Biochemist: The target is a DsrE family protein from Desulfosarcina variabilis: MSSSIPNRLTIVWSSADRGIAKTMVFMYATNARLEGWWDDVTVLIWGPSARLAARDPKIQTHMAHMQDAGVNLMASKRCADDYGVASALEEQGVKVVYSEAYLTEIIKSGEKLITF

The starting binder is a nanobody, numbered sequentially: QVQLVESGGGVVQPGRSLRLSCAASGSISSIVIMGWYRQAPGKQRELVASIFIRNGRTNYADSVKGRFTISRDNSKNTMYLQMNSLKPEDTAVYYCYALTPIRSGGIIVEVIRYWGQGTQVTVSS

Structure prediction before any mutation:
Amino acid sequence: MSSSIPNRLTIVWSSADRGIAKTMVFMYATNARLEGWWDDVTVLIWGPSARLAARDPKIQTHMAHMQDAGVNLMASKRCADDYGVASALEEQGVKVVYSEAYLTEIIKSGEKLITF
Amino acid sequence: QVQLVESGGGVVQPGRSLRLSCAASGSISSIVIMGWYRQAPGKQRELVASIFIRNGRTNYADSVKGRFTISRDNSKNTMYLQMNSLKPEDTAVYYCYALTPIRSGGIIVEVIRYWGQGTQVTVSS
């Protein structure tokens, strides 16, 4: 059995700052996927960003564009429930899951993770 | 400067198959992804399948895995969606899409999205 770490990137998007979202999260995820730097790119929405993602139409357009480019969108269910936005995120194609075990597994496995 | 034309839609009974085609023309050398969306009446459009041009890697929505296959014929600049075991839930307008990057300084700074006109697929008794 191969012990290689998957060529996979997880981006935790936590900030509610629109500039950070656009210039760091959306741009890097899109480049990483379309240029083939990573085989899989996941953006995990965890924090105040959940409200931004659920409510801001321009941000939602960028999220749809990331999905078109093959980026996977996920959100912390606990965070989304705390903000009351879980249903809105699901309607946009975001997979809302309990993310704590998922993040722990990623960190322990040595997969690459970056937070904004 | 990319034009996409879909064909192959129609009315079929549950359990049958259809093959959709998407012919690309114009400035097609810069396309990095092609794929299919669908939109049923009153619903948001749903990504169905996509294929990365560089390495042929495919992605599928869970609802169509094992039933639909996306493929490409590079010599004709045509993408196909083979739809087997069709269900009434597959009824929708199917749209072909393509992405082309704009680069500056060696990174993608913008992505242009192109859409076809849509082709109707109806699965009913």
């Amino acid at each position: 059995m191969s012990s290689s770490i998957p060529n996979r990137l997880t981006i935790v998007w936590s900030s509610a700052d629109r500039g950070i979202a656009k210039t760091m999260v959306f741009m890097y995820a899109t480049n990483a996927r379309l240029e083939g730097w990573w085989d899989d790119v996941t953006v995990l929405i965890w924090g105040p960003s959940a409200r931004l993602a659920a409510r801001d139409p321009k941000i939602q357009t960028h999220m749809a564009h990331m999905q078109d480019a093959g980026v996977n969108l996920m959100a912390s269910k606990r965070c989304a429930d705390d903000y009351g936005v879980a249903s809105a995120l699901e309607e946009q194609g975001v997979k809302v899951v309990y993310s704590e075990a998922y993040l722990t597994e990623i960190i322990k496995s040595g997969e690459k993770l970056i937070t904004f | 400067q990319v034009q996409l034309v879909e064909s192959g839609g129609g009315v079929v009974q549950p359990g049958r198959s259809l093959r959709l085609s998407c012919a690309a023309s114009g400035s097609i050398s810069s396309i990095v992804i092609m794929g299919w969306y669908r939109q049923a009446p009153g619903k948001q459009r749903e990504l169905v399948a996509s294929i990365f041009i560089r390495n042929g890697r495919t992605n599928y929505a869970d609802s169509v895995k094992g039933r639909f296959t996306i493929s490409r014929d590079n010599s004709k600049n045509t993408m196909y969606l083979q739809m087997n075991s069709l269900k009434p839930e597959d009824t929708a307008v199917y749209y072909c899409y393509a992405l082309t990057p704009i680069r500056s300084g060696g990174i993608i700074v913008e992505v242009i999205r192109y859409w076809g006109q849509g082709t109707q697929v109806t699965v009913s008794s």

Structural biologist: All structures and effects on binding here are computed predictions, not measurements.

Biochemist: Binder R54, in CDR2, only grazes target E35 and G36. Tell me whether R54->I is predicted to bind better or worse than the parent sequence.

Structural biologist: Far worse in the prediction, so the parent stays. The variant has no reliable bound arrangement, which leaves no contacts to interpret. Replacing a positive charge with a branched hydrocarbon near acidic E35 may be costly, but the light original contact hardly explains so large a drop.

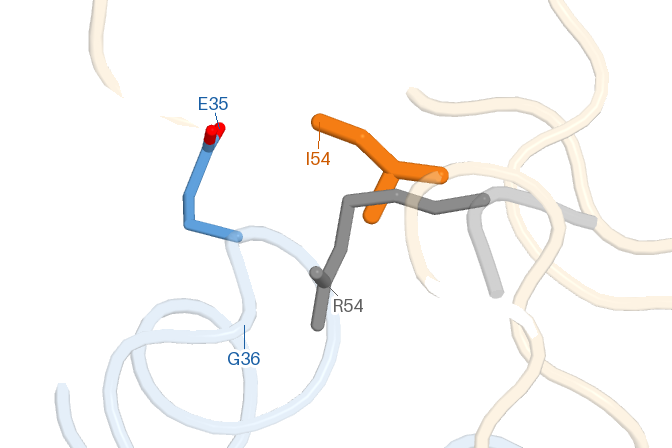
R54->I near target E35 and G36, with the old side chain gray, the new one orange and target residues blue. Throughout, dashed lines are the polar contacts of just the one model drawn; some don't hold up in repeat predictions, and the text doesn't count them.

Biochemist: Binder F52, also in CDR2, rests against target R33 and L34. Is F52->G something I'd regret ordering?

Structural biologist: Not really; predicted binding is about unchanged, and we keep the parent. Glycine makes no lasting target contact, while binder I107 and V111 settle against target M27 and H65. Either those compensate or the ring contributes little overall.

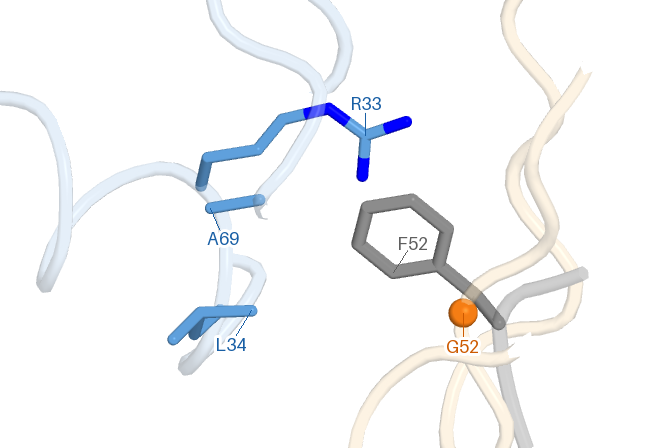
F52->G with target R33, L34 and A69.

Biochemist: In CDR3, binder R103 forms a salt bridge with target E35. Is R103->K a favourable substitution?

Structural biologist: No, it is predicted to be unfavourable and is dropped. Lysine keeps the bridge, and the I107 and V111 contacts appear again, so the contacts don't explain the loss. Arginine's broad guanidinium group may hold the carboxylate better than a single amine.

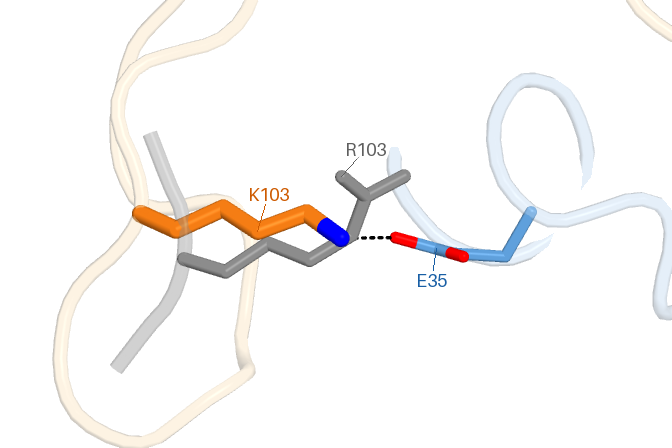
R103->K with target E35.

Biochemist: Binder Y97, at the base of CDR3, hydrogen-bonds to the backbone of target D68. How does Y97->N change affinity?

Structural biologist: It probably lowers it, according to the prediction, so tyrosine stays. Asparagine has no consistent target contact, and binder Y37 stops packing against D68, although I107 meets target M27. The shorter side chain seems unable to reach D68.

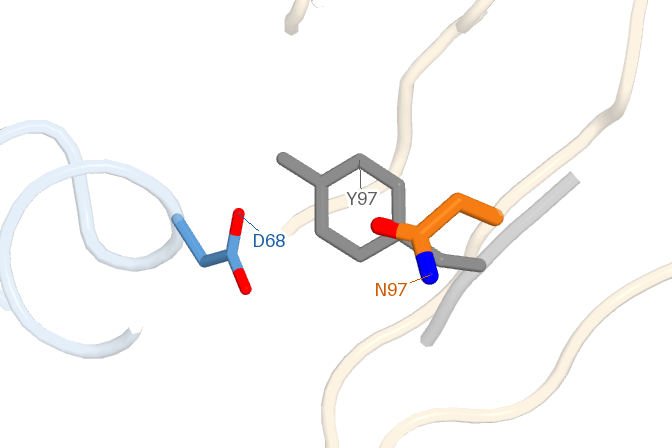
Y97->N with target D68.

Biochemist: Back to binder R54 and its light touch on target E35 and G36. Would R54->S disrupt binding?

Structural biologist: Yes, predicted binding weakens, though less than with isoleucine, and the parent stands. Serine makes no persistent target contact; binder V111 picks up target H65. Polarity alone seems insufficient, which points to length, positive charge or both.

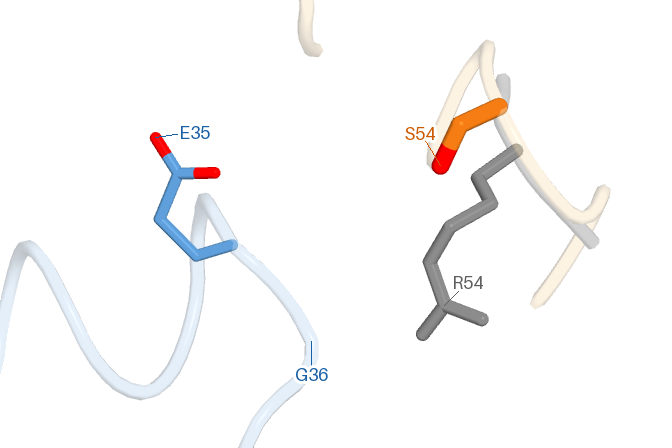
R54->S with target E35 and G36.

Biochemist: Binder R113, in CDR3, lies against target H65, hydrogen-bonds to its backbone and forms a salt bridge with D68. Does R113->Y bind better or worse?

Structural biologist: Neither; computed binding looks about equal, so arginine remains. Tyrosine packs against both target residues and hydrogen-bonds to D68, while binder Y97 and L99 lose their contacts with D68. A large side chain that donates a hydrogen bond can apparently serve here without a charge.

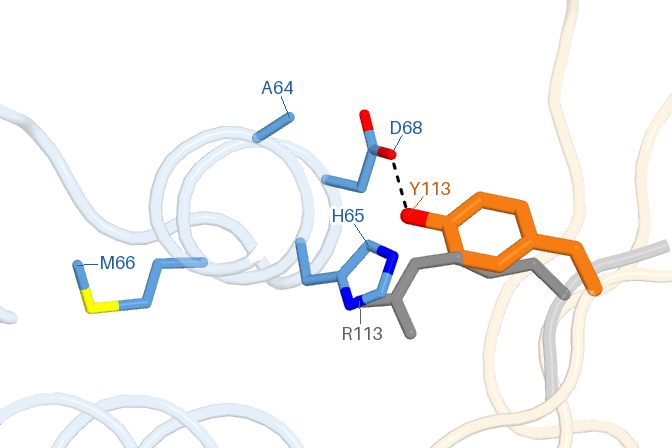
R113->Y with target A64, H65, M66 and D68.

Biochemist: In CDR1, binder I33 nestles against target L34 and A69. Would I regret ordering I33->Y?

Structural biologist: Probably; predicted binding gets worse, and we leave it behind. Tyrosine keeps both partners and adds target D68 and G70. Binder F52 also reaches target G36, and R54 forms a salt bridge with E35. Those gains don't account for a loss, but a bulky ring with a polar tip may fit this small hydrophobic patch poorly.

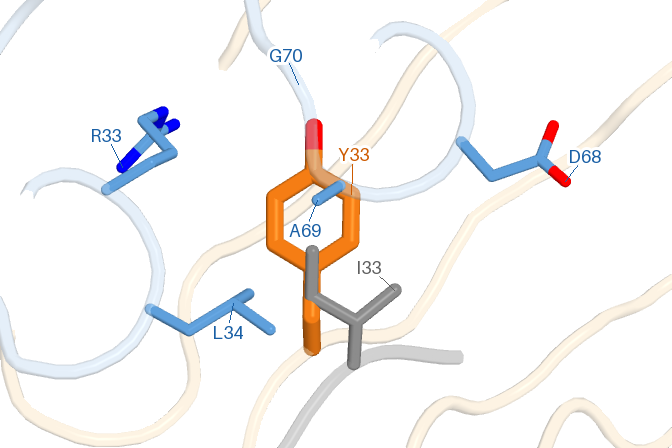
I33->Y with target R33, L34, D68, A69 and G70.

Biochemist: Binder L99, in CDR3, sits against target D68 and A69. Is L99->V favourable?

Structural biologist: No, the prediction is unfavourable, so leucine stays. Valine touches D68 but misses A69, and binder Y97 loses its hydrogen bond to the D68 backbone, though V111 gains target H65. A shorter side chain that branches nearer the backbone probably fills this space less well.

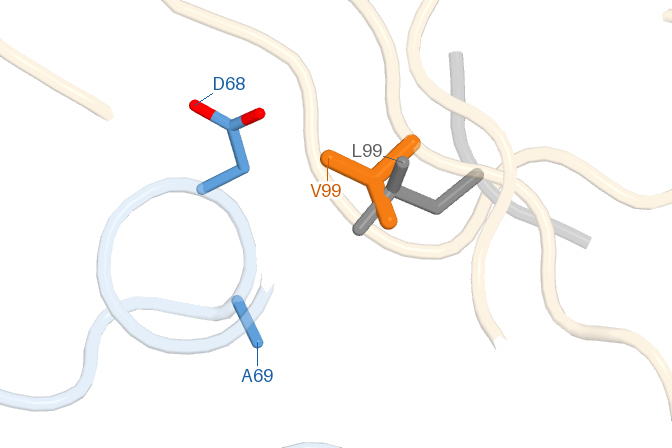
L99->V with target D68 and A69.

Biochemist: Binder Y97 again, with its hydrogen bond to the target D68 backbone. What does Y97->R do to affinity?

Structural biologist: Predicted affinity is about unchanged, and the parent is retained. Arginine forms a salt bridge with D68, while binder Y37 loses its packing there. Set beside asparagine, this suggests the position needs a polar group with enough reach, whether or not it is aromatic.

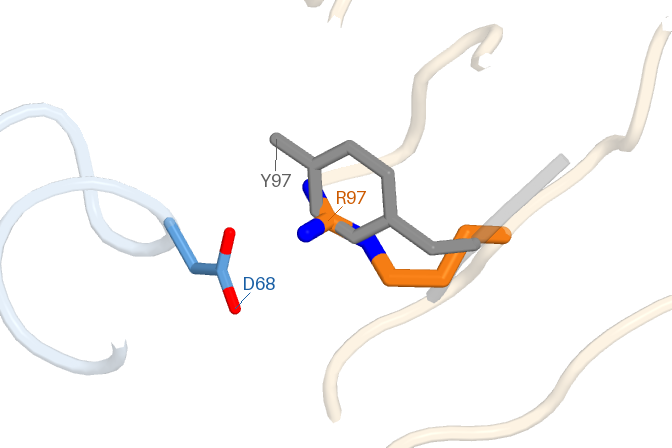
Y97->R with target D68.

Biochemist: Would R54->K, at the binder position that brushes target E35 and G36, disrupt binding?

Structural biologist: No, modelled binding looks undisturbed, and without a gain we keep arginine. Lysine just skims E35. Since it is tolerated where serine and isoleucine are not, I infer that a long, positive side chain suits this acidic neighbour even without close contact.

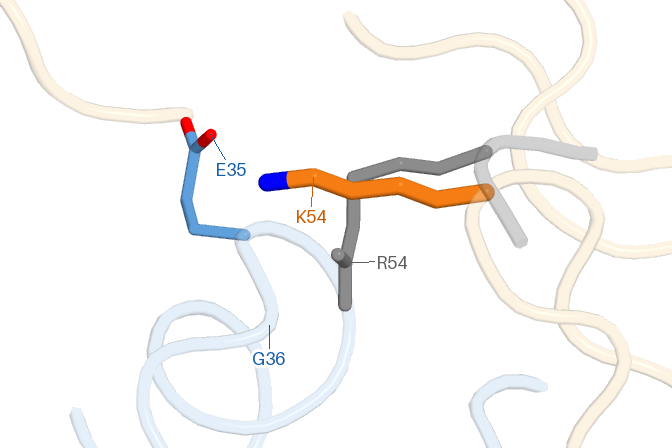
R54->K with target E35 and G36.

Biochemist: Tell me whether L99->I, at the binder position touching target D68 and A69, does better or worse than the parent sequence.

Structural biologist: Worse in the prediction, so it is set aside. Like valine, isoleucine keeps D68 and loses A69. Binder Y37 also stops packing on D68, and a new hydrogen bond from Q44 to the target E91 backbone doesn't rescue it, nor do the I107 and V111 contacts. Isoleucine and leucine are the same size, so the branching position probably matters.

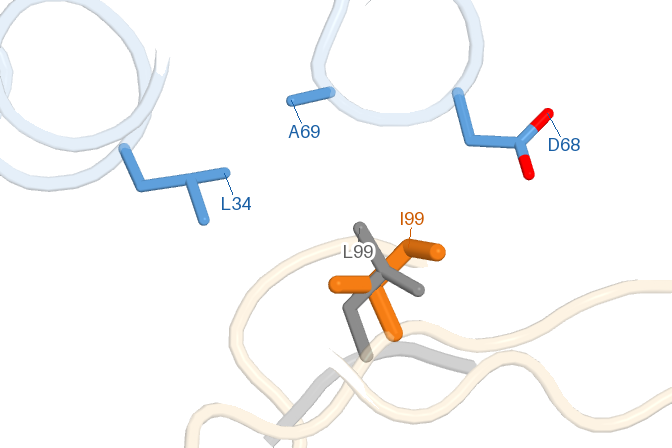
L99->I with target L34, D68 and A69.

Biochemist: Back to binder F52, whose ring lies on target R33 and L34. Is F52->L an order I'd regret?

Structural biologist: No, it improves predicted binding and becomes the parent sequence. Leucine keeps L34 and lets go of R33, while binder R54 now packs against target E35. I107 and V111 meet target M27 and H65, but they do so in weaker variants too. Leucine may provide hydrophobic contact that glycine cannot, while fitting more easily than the ring.

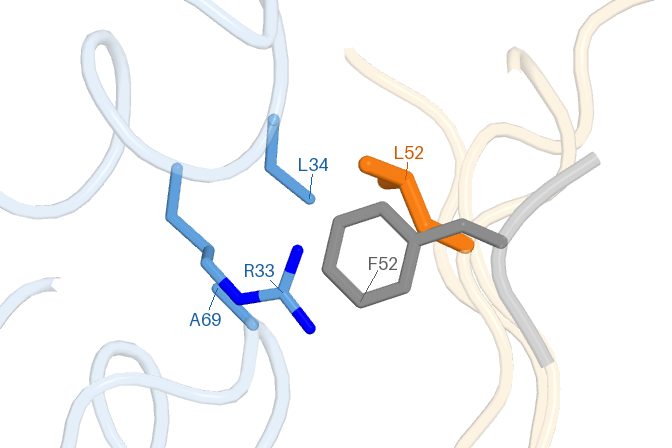
F52->L with target R33, L34 and A69.

Biochemist: In this parent, binder I107 in CDR3 leans on target M27. Is I107->L favourable?

Structural biologist: It is predicted to be neutral, so it isn't carried forward. Leucine leaves M27 and only brushes target N31 and W37, while binder L52 picks up target R33. The M27 contact therefore seems dispensable.

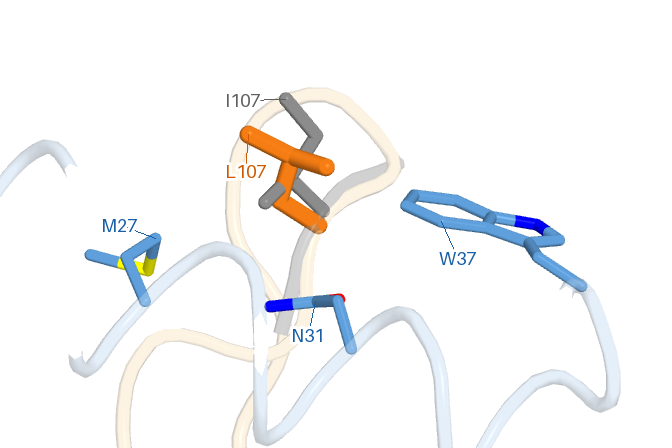
I107->L with target M27, N31 and W37.

Biochemist: Binder I33 still touches target L34 and A69. How does I33->L change affinity?

Structural biologist: The prediction says it probably raises it, and this becomes the parent sequence, with L52 retained. Leucine has the same partners, so the visible changes lie elsewhere. Binder N59 packs against target G70 and hydrogen-bonds to N72, R113 gains a hydrogen bond to target H65, and V111 leaves H65. Moving the branch outward, without tyrosine's bulk, may let the binder seat more snugly.

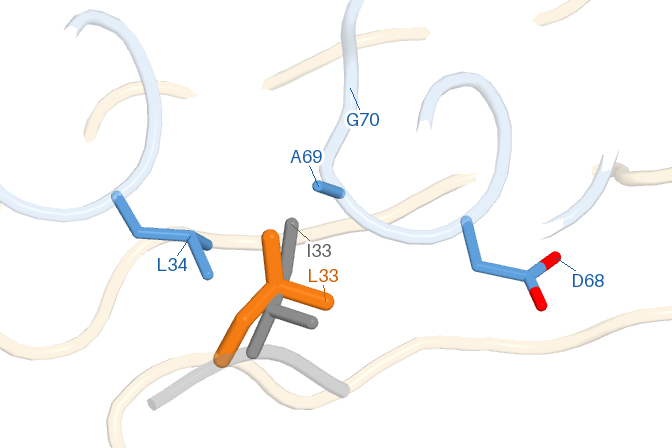
I33->L with target L34, D68, A69 and G70.

Biochemist: Binder I28, in CDR1, has no sustained contact with the target. Would I28->V disrupt binding?

Structural biologist: No, predicted binding looks undisturbed, and the parent stays. Valine makes no lasting contact either, as you might expect for a small trim away from the interface.

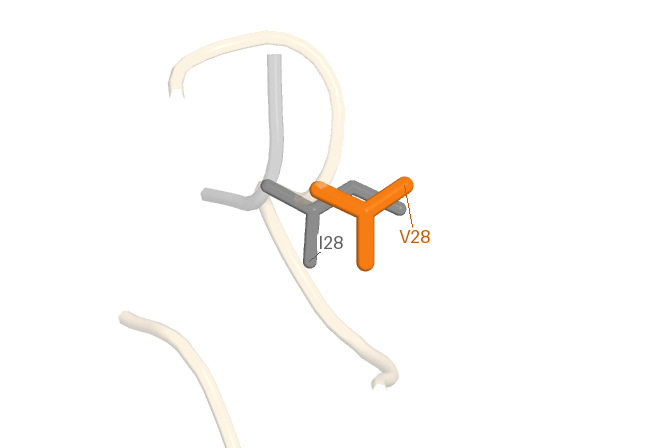
I28->V, with no target residue near enough to be drawn.

Biochemist: Which design is best overall?

Structural biologist: The one carrying I33->L/F52->L. It is predicted to bind far better than the start, with moderate confidence in the interface. Its sequence is: QVQLVESGGGVVQPGRSLRLSCAASGSISSIVLMGWYRQAPGKQRELVASILIRNGRTNYADSVKGRFTISRDNSKNTMYLQMNSLKPEDTAVYYCYALTPIRSGGIIVEVIRYWGQGTQVTVSS

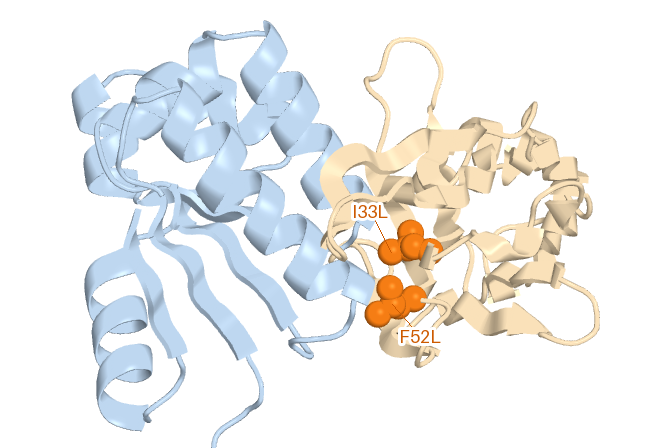
The final complex, with the target pale blue, the binder pale orange and the side chains of I33->L/F52->L as orange spheres.

Biochemist: What does this target want from a binder?

Structural biologist: The predictions favor well-fitted aliphatic side chains over the helical residues L34 and A69 of the target. Binder V32, L33, L52 and I108 cover L34, while L33 and L99 cover A69. Leucine is the best residue tried at 33, 52 and 99.

Around that patch, they favor long, charged or hydrogen-bonding side chains. Target E35 takes arginine at binder 103 and arginine or lysine at 54; in the final design, R54 hydrogen-bonds to its backbone. Target D68 is held by binder 97 and 113, where tyrosine and arginine do about equally well, and 113 also engages target H65.

The final model also has a backbone hydrogen bond from binder I108 to target N31, hydrogen bonds from binder N59 to target G70 and N72, and salt bridges from binder R57 and D62 to target D39 and K95, respectively. No variant tests those positions directly.

The predictions argue against isoleucine or serine at binder 54, lysine at 103, asparagine at 97, tyrosine at 33, and valine or isoleucine at 99. On this surface, they appear to reward shape and reach more than simply adding contacts.